# Designing a minibinder for bacterial acyl-CoA-binding protein

The target is a bacterial acyl-CoA-binding protein (ACBP).

Target sequence: MVTDQEFQQAVSQSQQLSKRPSNEELLKLYALYKQATEGDVKGERPGGFDFKAMAKYGAWEEQKGKSAEQAKQEYVALVSGLQQRLG

Starting binder: MEEILKWIENAEIKNIEDAEKYLDITARFVVELAKNGASKEIFEKIYDIVKEKMDKYLKRAEEEGKSLSEEYDDIRIAYDYMLKVLKKLINQ

Predicted structure:
Amino acid sequence: MVTDQEFQQAVSQSQQLSKRPSNEELLKLYALYKQATEGDVKGERPGGFDFKAMAKYGAWEEQKGKSAEQAKQEYVALVSGLQQRLG
Amino acid sequence: MEEILKWIENAEIKNIEDAEKYLDITARFVVELAKNGASKEIFEKIYDIVKEKMDKYLKRAEEEGKSLSEEYDDIRIAYDYMLKVLKKLINQ
Repeated sequence: MVTDQEFQQAVSQSQQLSKRPSNEELLKLYALYKQATEGDVKGERPGGFDFKAMAKYGAWEEQKGKSAEQAKQEYVALVSGLQQRLG
Repeated sequence: MEEILKWIENAEIKNIEDAEKYLDITARFVVELAKNGASKEIFEKIYDIVKEKMDKYLKRAEEEGKSLSEEYDDIRIAYDYMLKVLKKLINQ
């Protein structure tokens, strides 16, 4: 179980990587953050031409049902791996 | 319709604002083509054009050190999603 401080530290670290993560990793970071802080996906599905918004909504939707605690743990683990690979 | 396709074919993507506009206009056109039952051949054409232009822009942005912003991340996400949409339309 990660503390709120550990989670917030990971959030800051994710913004300081020397190289950019892959699209899948970026979407997973976004999705886990939203699941951890706001819970299950909510709001109207975005319009069909807003491809960025649709990708983000879909990634968040994939995390549905995951607890805030699990989402924070997965977020921290993902950032840790990214730091090792991307610096 | 032919006017938008010519624009997609001939657009020059020089900076992030151009890339944002290019993806937005192209996405709207692709959605309209899909609603009107366009053939897979036009989606194949758009796929090849978009990929050529966006890959060139993204490579140049990376080489010039312009690739570390959230706006750049958003461009890559939108671009990747566009290619996925086009592949789905081609293979339906």

All structures and binding outcomes here are computed rather than measured.

## Contacts with the target's Arg20, Leu27 and Phe49

Round 1 is D73E, and its predicted binding outlook is strongly negative. Asp73, in binder helix 4, forms a salt bridge with target Arg20 and rests against target Leu26. Glutamate keeps the charge and the leucine contact but loses the bridge, suggesting that side-chain length matters here.

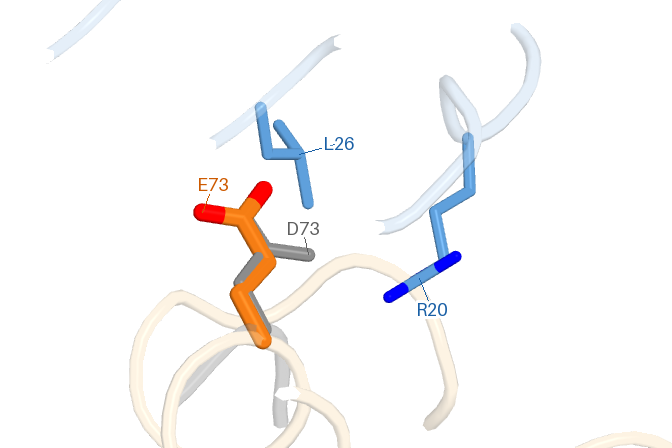
D73E beside target Arg20 and Leu26, with the old side chain gray, the new one orange and target residues blue. These views use one predicted model apiece and draw its polar contacts as dashes; the discussion ignores those that don't recur across predictions.

From what the model says, I77M in round 2 likely diminishes binding. Ile77 in binder helix 4 lies against target Leu27, and methionine also reaches target Leu26 and Lys56. The wider reach does not pay, perhaps because compact isoleucine fits better. The starting design remains the reference.

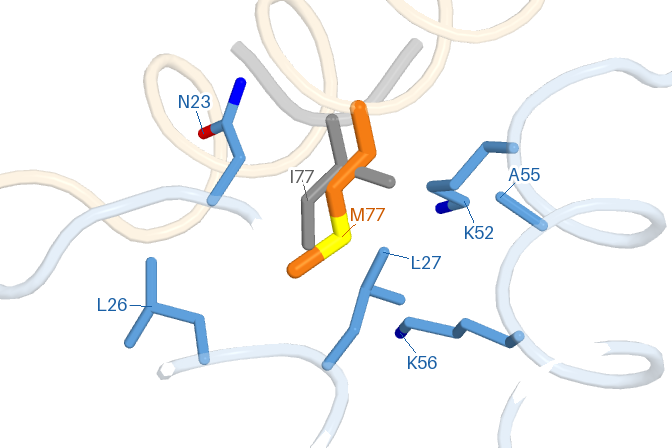
I77M among target Leu26, Leu27 and Lys56.

With D73V in place in round 3, the binder is predicted to fall far below the reference. Valine still touches target Leu26 but cannot pair with Arg20. Binder Asp80 gains a hydrogen bond to target Asn23, apparently too little to replace the salt bridge.

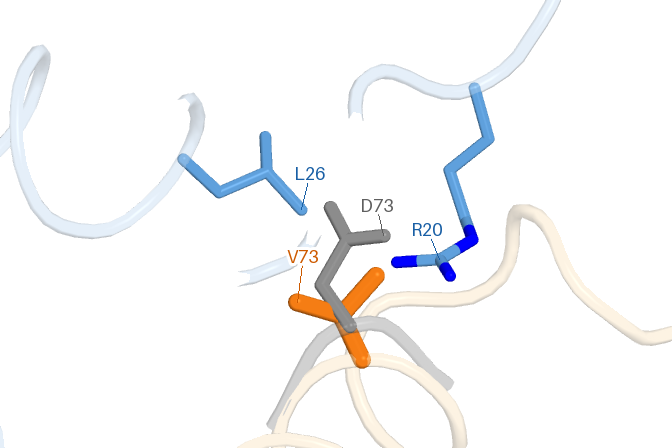
D73V beside target Arg20 and Leu26.

The model says R28S, in round 4, greatly weakens the interface. Both arginine and serine touch target Phe49 from binder helix 2, but arginine's long chain can probably cover more of the ring. As in the earlier rounds, binder Arg76 also loses its hydrogen bond to the backbone of target Pro21.

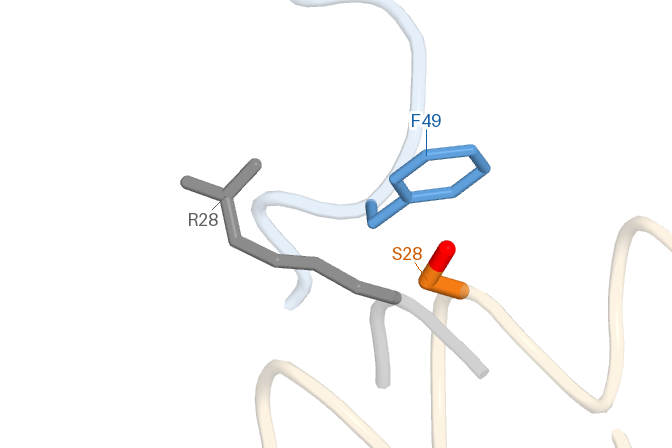
R28S next to target Phe49.

## Around the target's Phe51 and Lys52

If we introduce S67P and A78G in round 5, we expect steady binding. Binder loop residue 67 goes from grazing target Arg20 to a backbone hydrogen bond with it. In helix 4, glycine gives up most of Ala78's contact with target Lys52, and binder Asp74 loses its salt bridge to that lysine. Gains and losses may cancel, and neither mutation is kept.

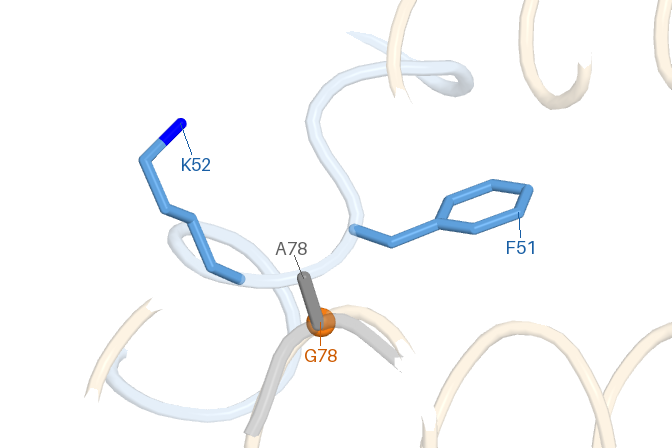
A78G near target Phe51 and Lys52.

Round 6 is A78T, and its predicted outlook is positive. Alanine rests against target Lys52, whereas threonine only brushes Lys52 and Phe51, so the contacts do not explain the gain. This design becomes the reference.

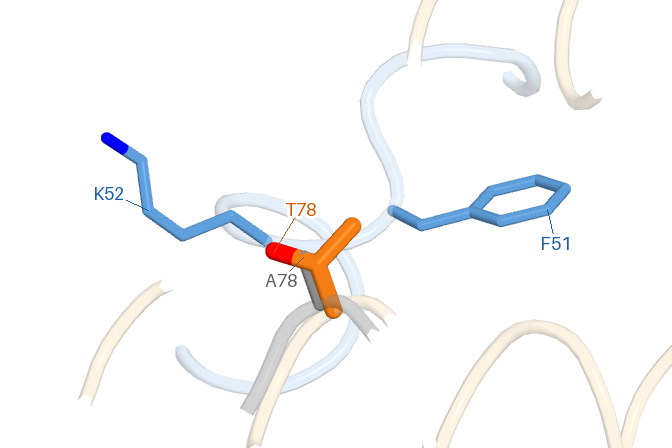
A78T near target Phe51 and Lys52.

According to the model, V31T with D73N in round 7 likely reduces binding. In binder helix 2, residue 31 trades hydrophobic contact with target Phe49 and Phe51 for a hydrogen bond to the target's Gly48 backbone. Asn73 hydrogen-bonds to target Arg20 but lacks aspartate's charge. Either exchange could be responsible.

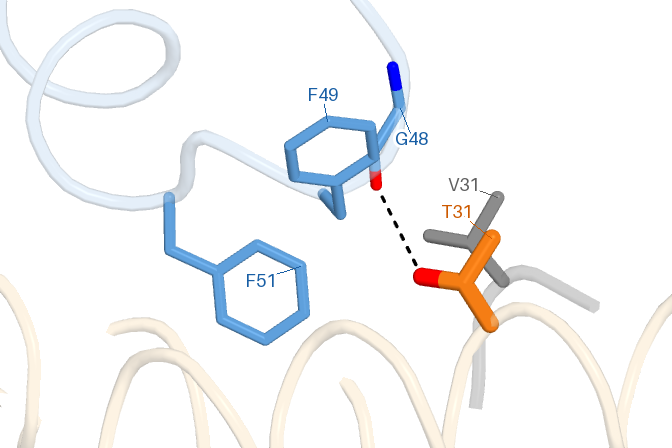
V31T beside target Gly48, Phe49 and Phe51.

## The patch at the target's Asn23

Carrying D80E in round 8, the binder is predicted to underperform the reference. Asp80 in binder helix 4 hardly reaches target Asn23, while glutamate lies against it and forms a hydrogen bond. These added contacts leave the decline unexplained.

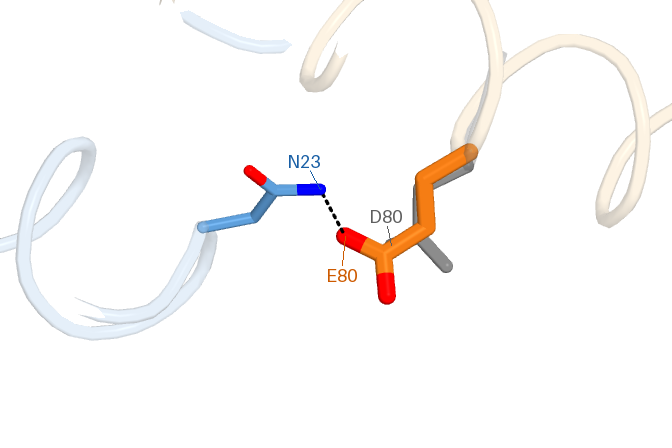
D80E beside target Asn23.

The model says R76G, in round 9, strengthens the interface. Binder residue 76, also in helix 4, loses its side-chain hydrogen bonds to target Pro21 and Asn23 but keeps its backbone bond to Asn23. Binder Tyr72 now meets target Arg20, and Asp80 bonds to Asn23. Removing a bulky positive side chain near Arg20 may let the helix settle. R76G joins the reference.

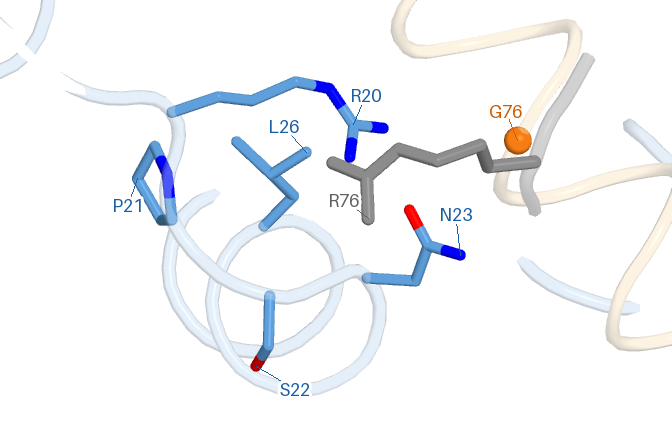
R76G near target Arg20, Pro21 and Asn23.

Introducing M1S and G76S in round 10, we expect tighter binding. Binder residue 1 makes no lasting target contact in either form. Ser76 keeps the backbone bond and adds hydrogen bonds to target Arg20 and Asn23. A small hydroxyl plausibly suits this polar spot, though the two mutations are not tested apart. Both are carried forward.

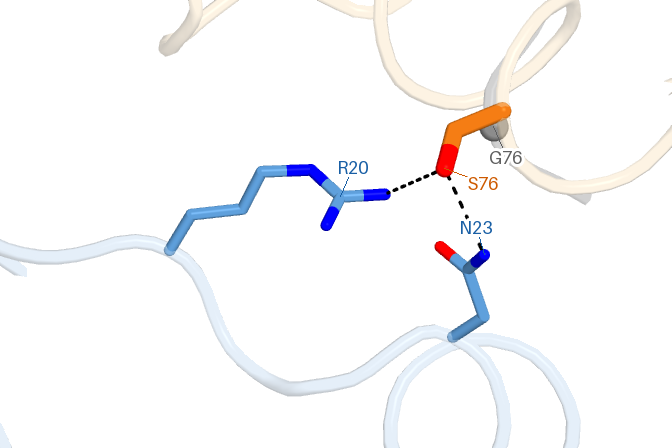
G76S with target Arg20 and Asn23.

Round 11 pairs D73W with S76W, and the predicted outlook is strongly negative. Both tryptophans lean on target Arg20, and Trp73 also touches target Pro21 and Leu26. The salt bridge from Asp73 and the hydrogen bonds from Ser76 disappear, suggesting that aromatic bulk cannot replace this polar network.

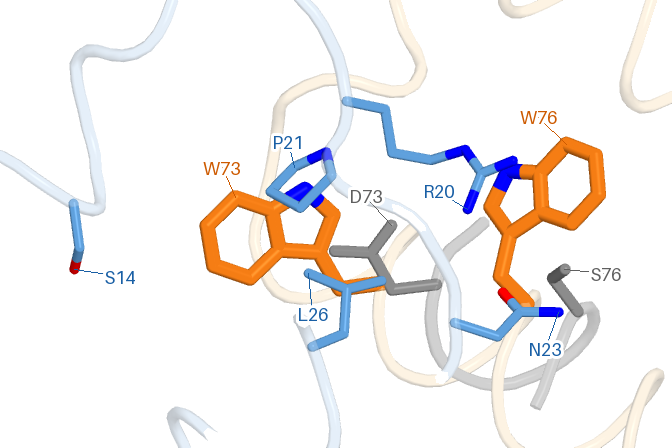
D73W and S76W around target Arg20, Pro21, Asn23 and Leu26.

## The target's phenylalanine patch and Arg20 loop

From what the model says, A27K with L68A in round 12 likely diminishes binding sharply. Lys27 in binder helix 2 keeps alanine's contacts with target Phe49 and Phe51 and adds a hydrogen bond to the Phe49 backbone. Shortening binder loop residue Leu68 removes its contact with target Ser18, Lys19 and Arg20. Binder Val31 also leaves Phe51, and Asp74 loses its bridge to target Lys56. Crowding, lost loop contact or both could be the cause.

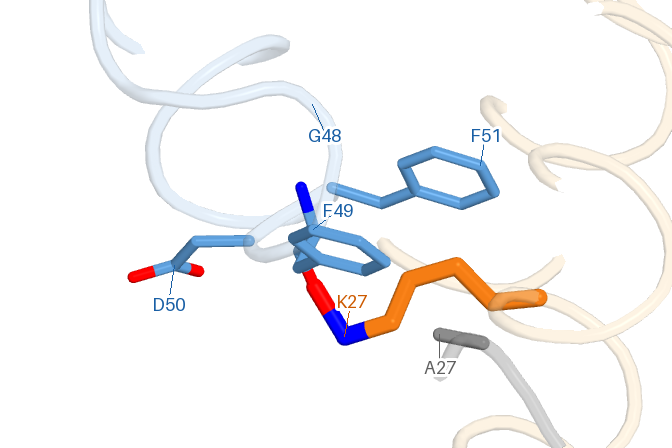
A27K beside target Phe49 and Phe51.

With M82I in round 13, the binder is predicted to trail the reference. Both side chains touch target Phe51 from helix 4, so the contacts offer no explanation. Unbranched methionine may simply follow the ring better.

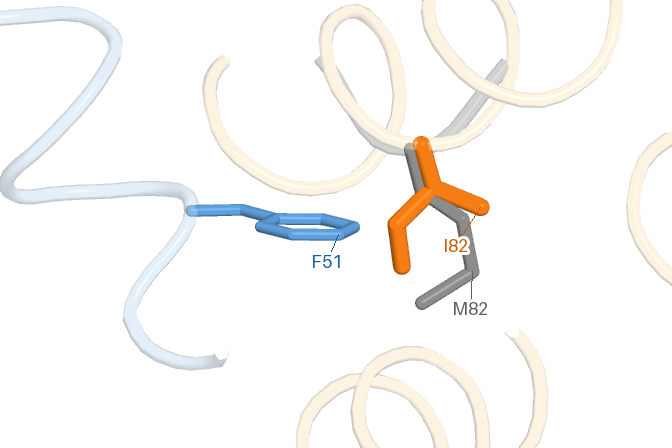
M82I against target Phe51.

## Along binder helix 4

The model says Y72F with D80E, in round 14, leaves the interface about as strong. Binder Phe72 lies against target Arg20 as tyrosine does, so the hydroxyl looks dispensable. Glu80 keeps the hydrogen bond to target Asn23, adds packing there and no longer sits close to the like-charged target Glu24. Neither mutation is kept.

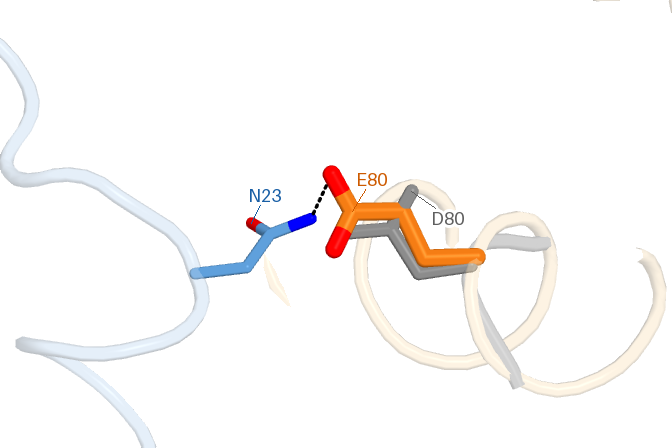
D80E next to target Asn23.

If we introduce Y72H in round 15, we expect looser binding. Histidine does not hold tyrosine's contact with target Arg20, and binder Asp80 loses its bond to target Asn23. A larger, less polar ring seems a better partner for this arginine.

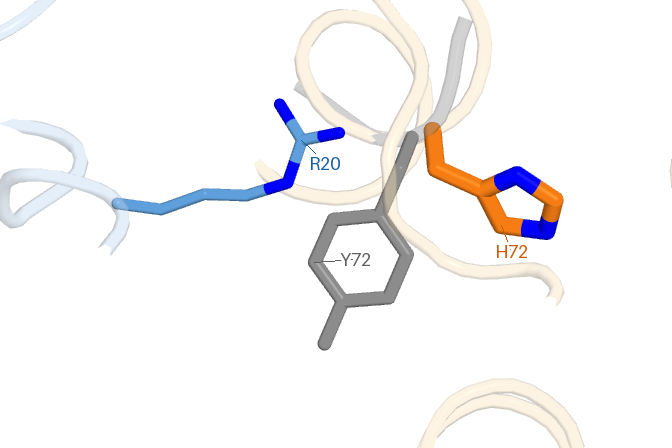
Y72H near target Arg20.

Round 16 is D74E, and its predicted outlook is neutral. Glutamate preserves aspartate's salt bridges to target Lys52 and Lys56, probably because flexible lysines can accommodate either length. The reference keeps Asp74.

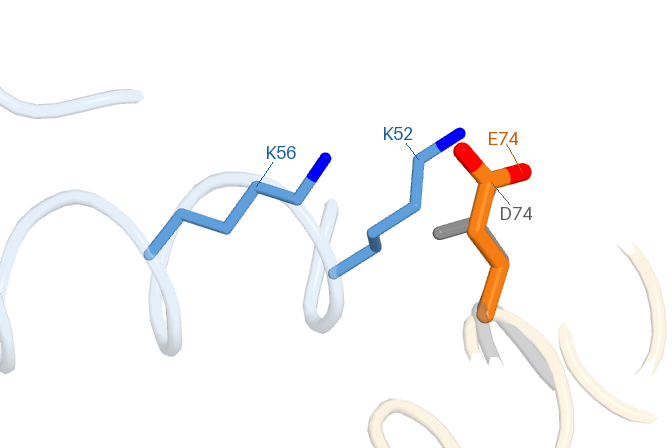
D74E with target Lys52 and Lys56.

By the model's account, V31L with I77Y in round 17 likely lowers binding greatly. Binder Leu31 keeps target Phe49 but exchanges Phe51 for Gly48. Tyr77 adds target Leu26 and Lys56 to isoleucine's contacts with Asn23 and Leu27, while binder Ser76 loses its bond to target Arg20. Extra bulk at either position may displace the binder.

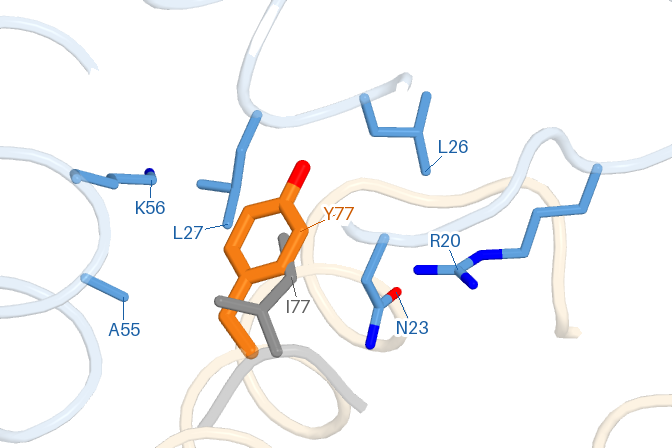
I77Y among target Asn23, Leu26, Leu27 and Lys56.

## What the target wants from a binder

The best design comes from round 10 and differs from the start by M1S, R76S and A78T. It is predicted to bind far better than the starting design, with a confidently modelled interface.

Final binder: SEEILKWIENAEIKNIEDAEKYLDITARFVVELAKNGASKEIFEKIYDIVKEKMDKYLKRAEEEGKSLSEEYDDISITYDYMLKVLKKLINQ

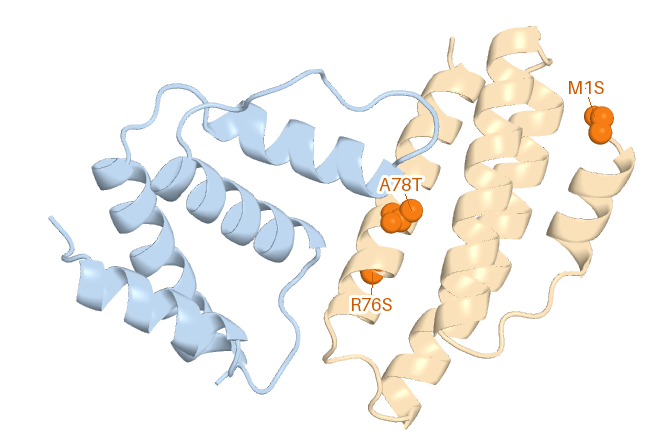
The final complex, with the target pale blue, the binder pale orange and side chains that differ from the start as orange spheres.

Around target Arg20 and Asn23, the predictions favor aspartate at binder position 73, a small residue such as serine at 76, and tyrosine or phenylalanine at 72. Leu68 covers the neighboring target loop, and lengthening Asp80 brings no predicted gain. Facing target Lys52 and Lys56, either acid serves at binder position 74. Threonine is favored over alanine at 78, for unclear reasons.

Against target Leu27, the predictions favor compact isoleucine at binder position 77. Target Phe49 and Phe51 are covered by binder Ala27, Arg28, Val31, Tyr81, Met82 and Val85. Single mutations support keeping the long side chains at 28 and 82, while 27 and 31 change only in paired mutations, and 81 and 85 are untested.

The predictions argue against breaking the salt bridge from binder Asp73, adding bulk at 76 or 77, and giving up contact with the target's phenylalanines. They also show that an extra hydrogen bond or a wider reach does not by itself make a better design.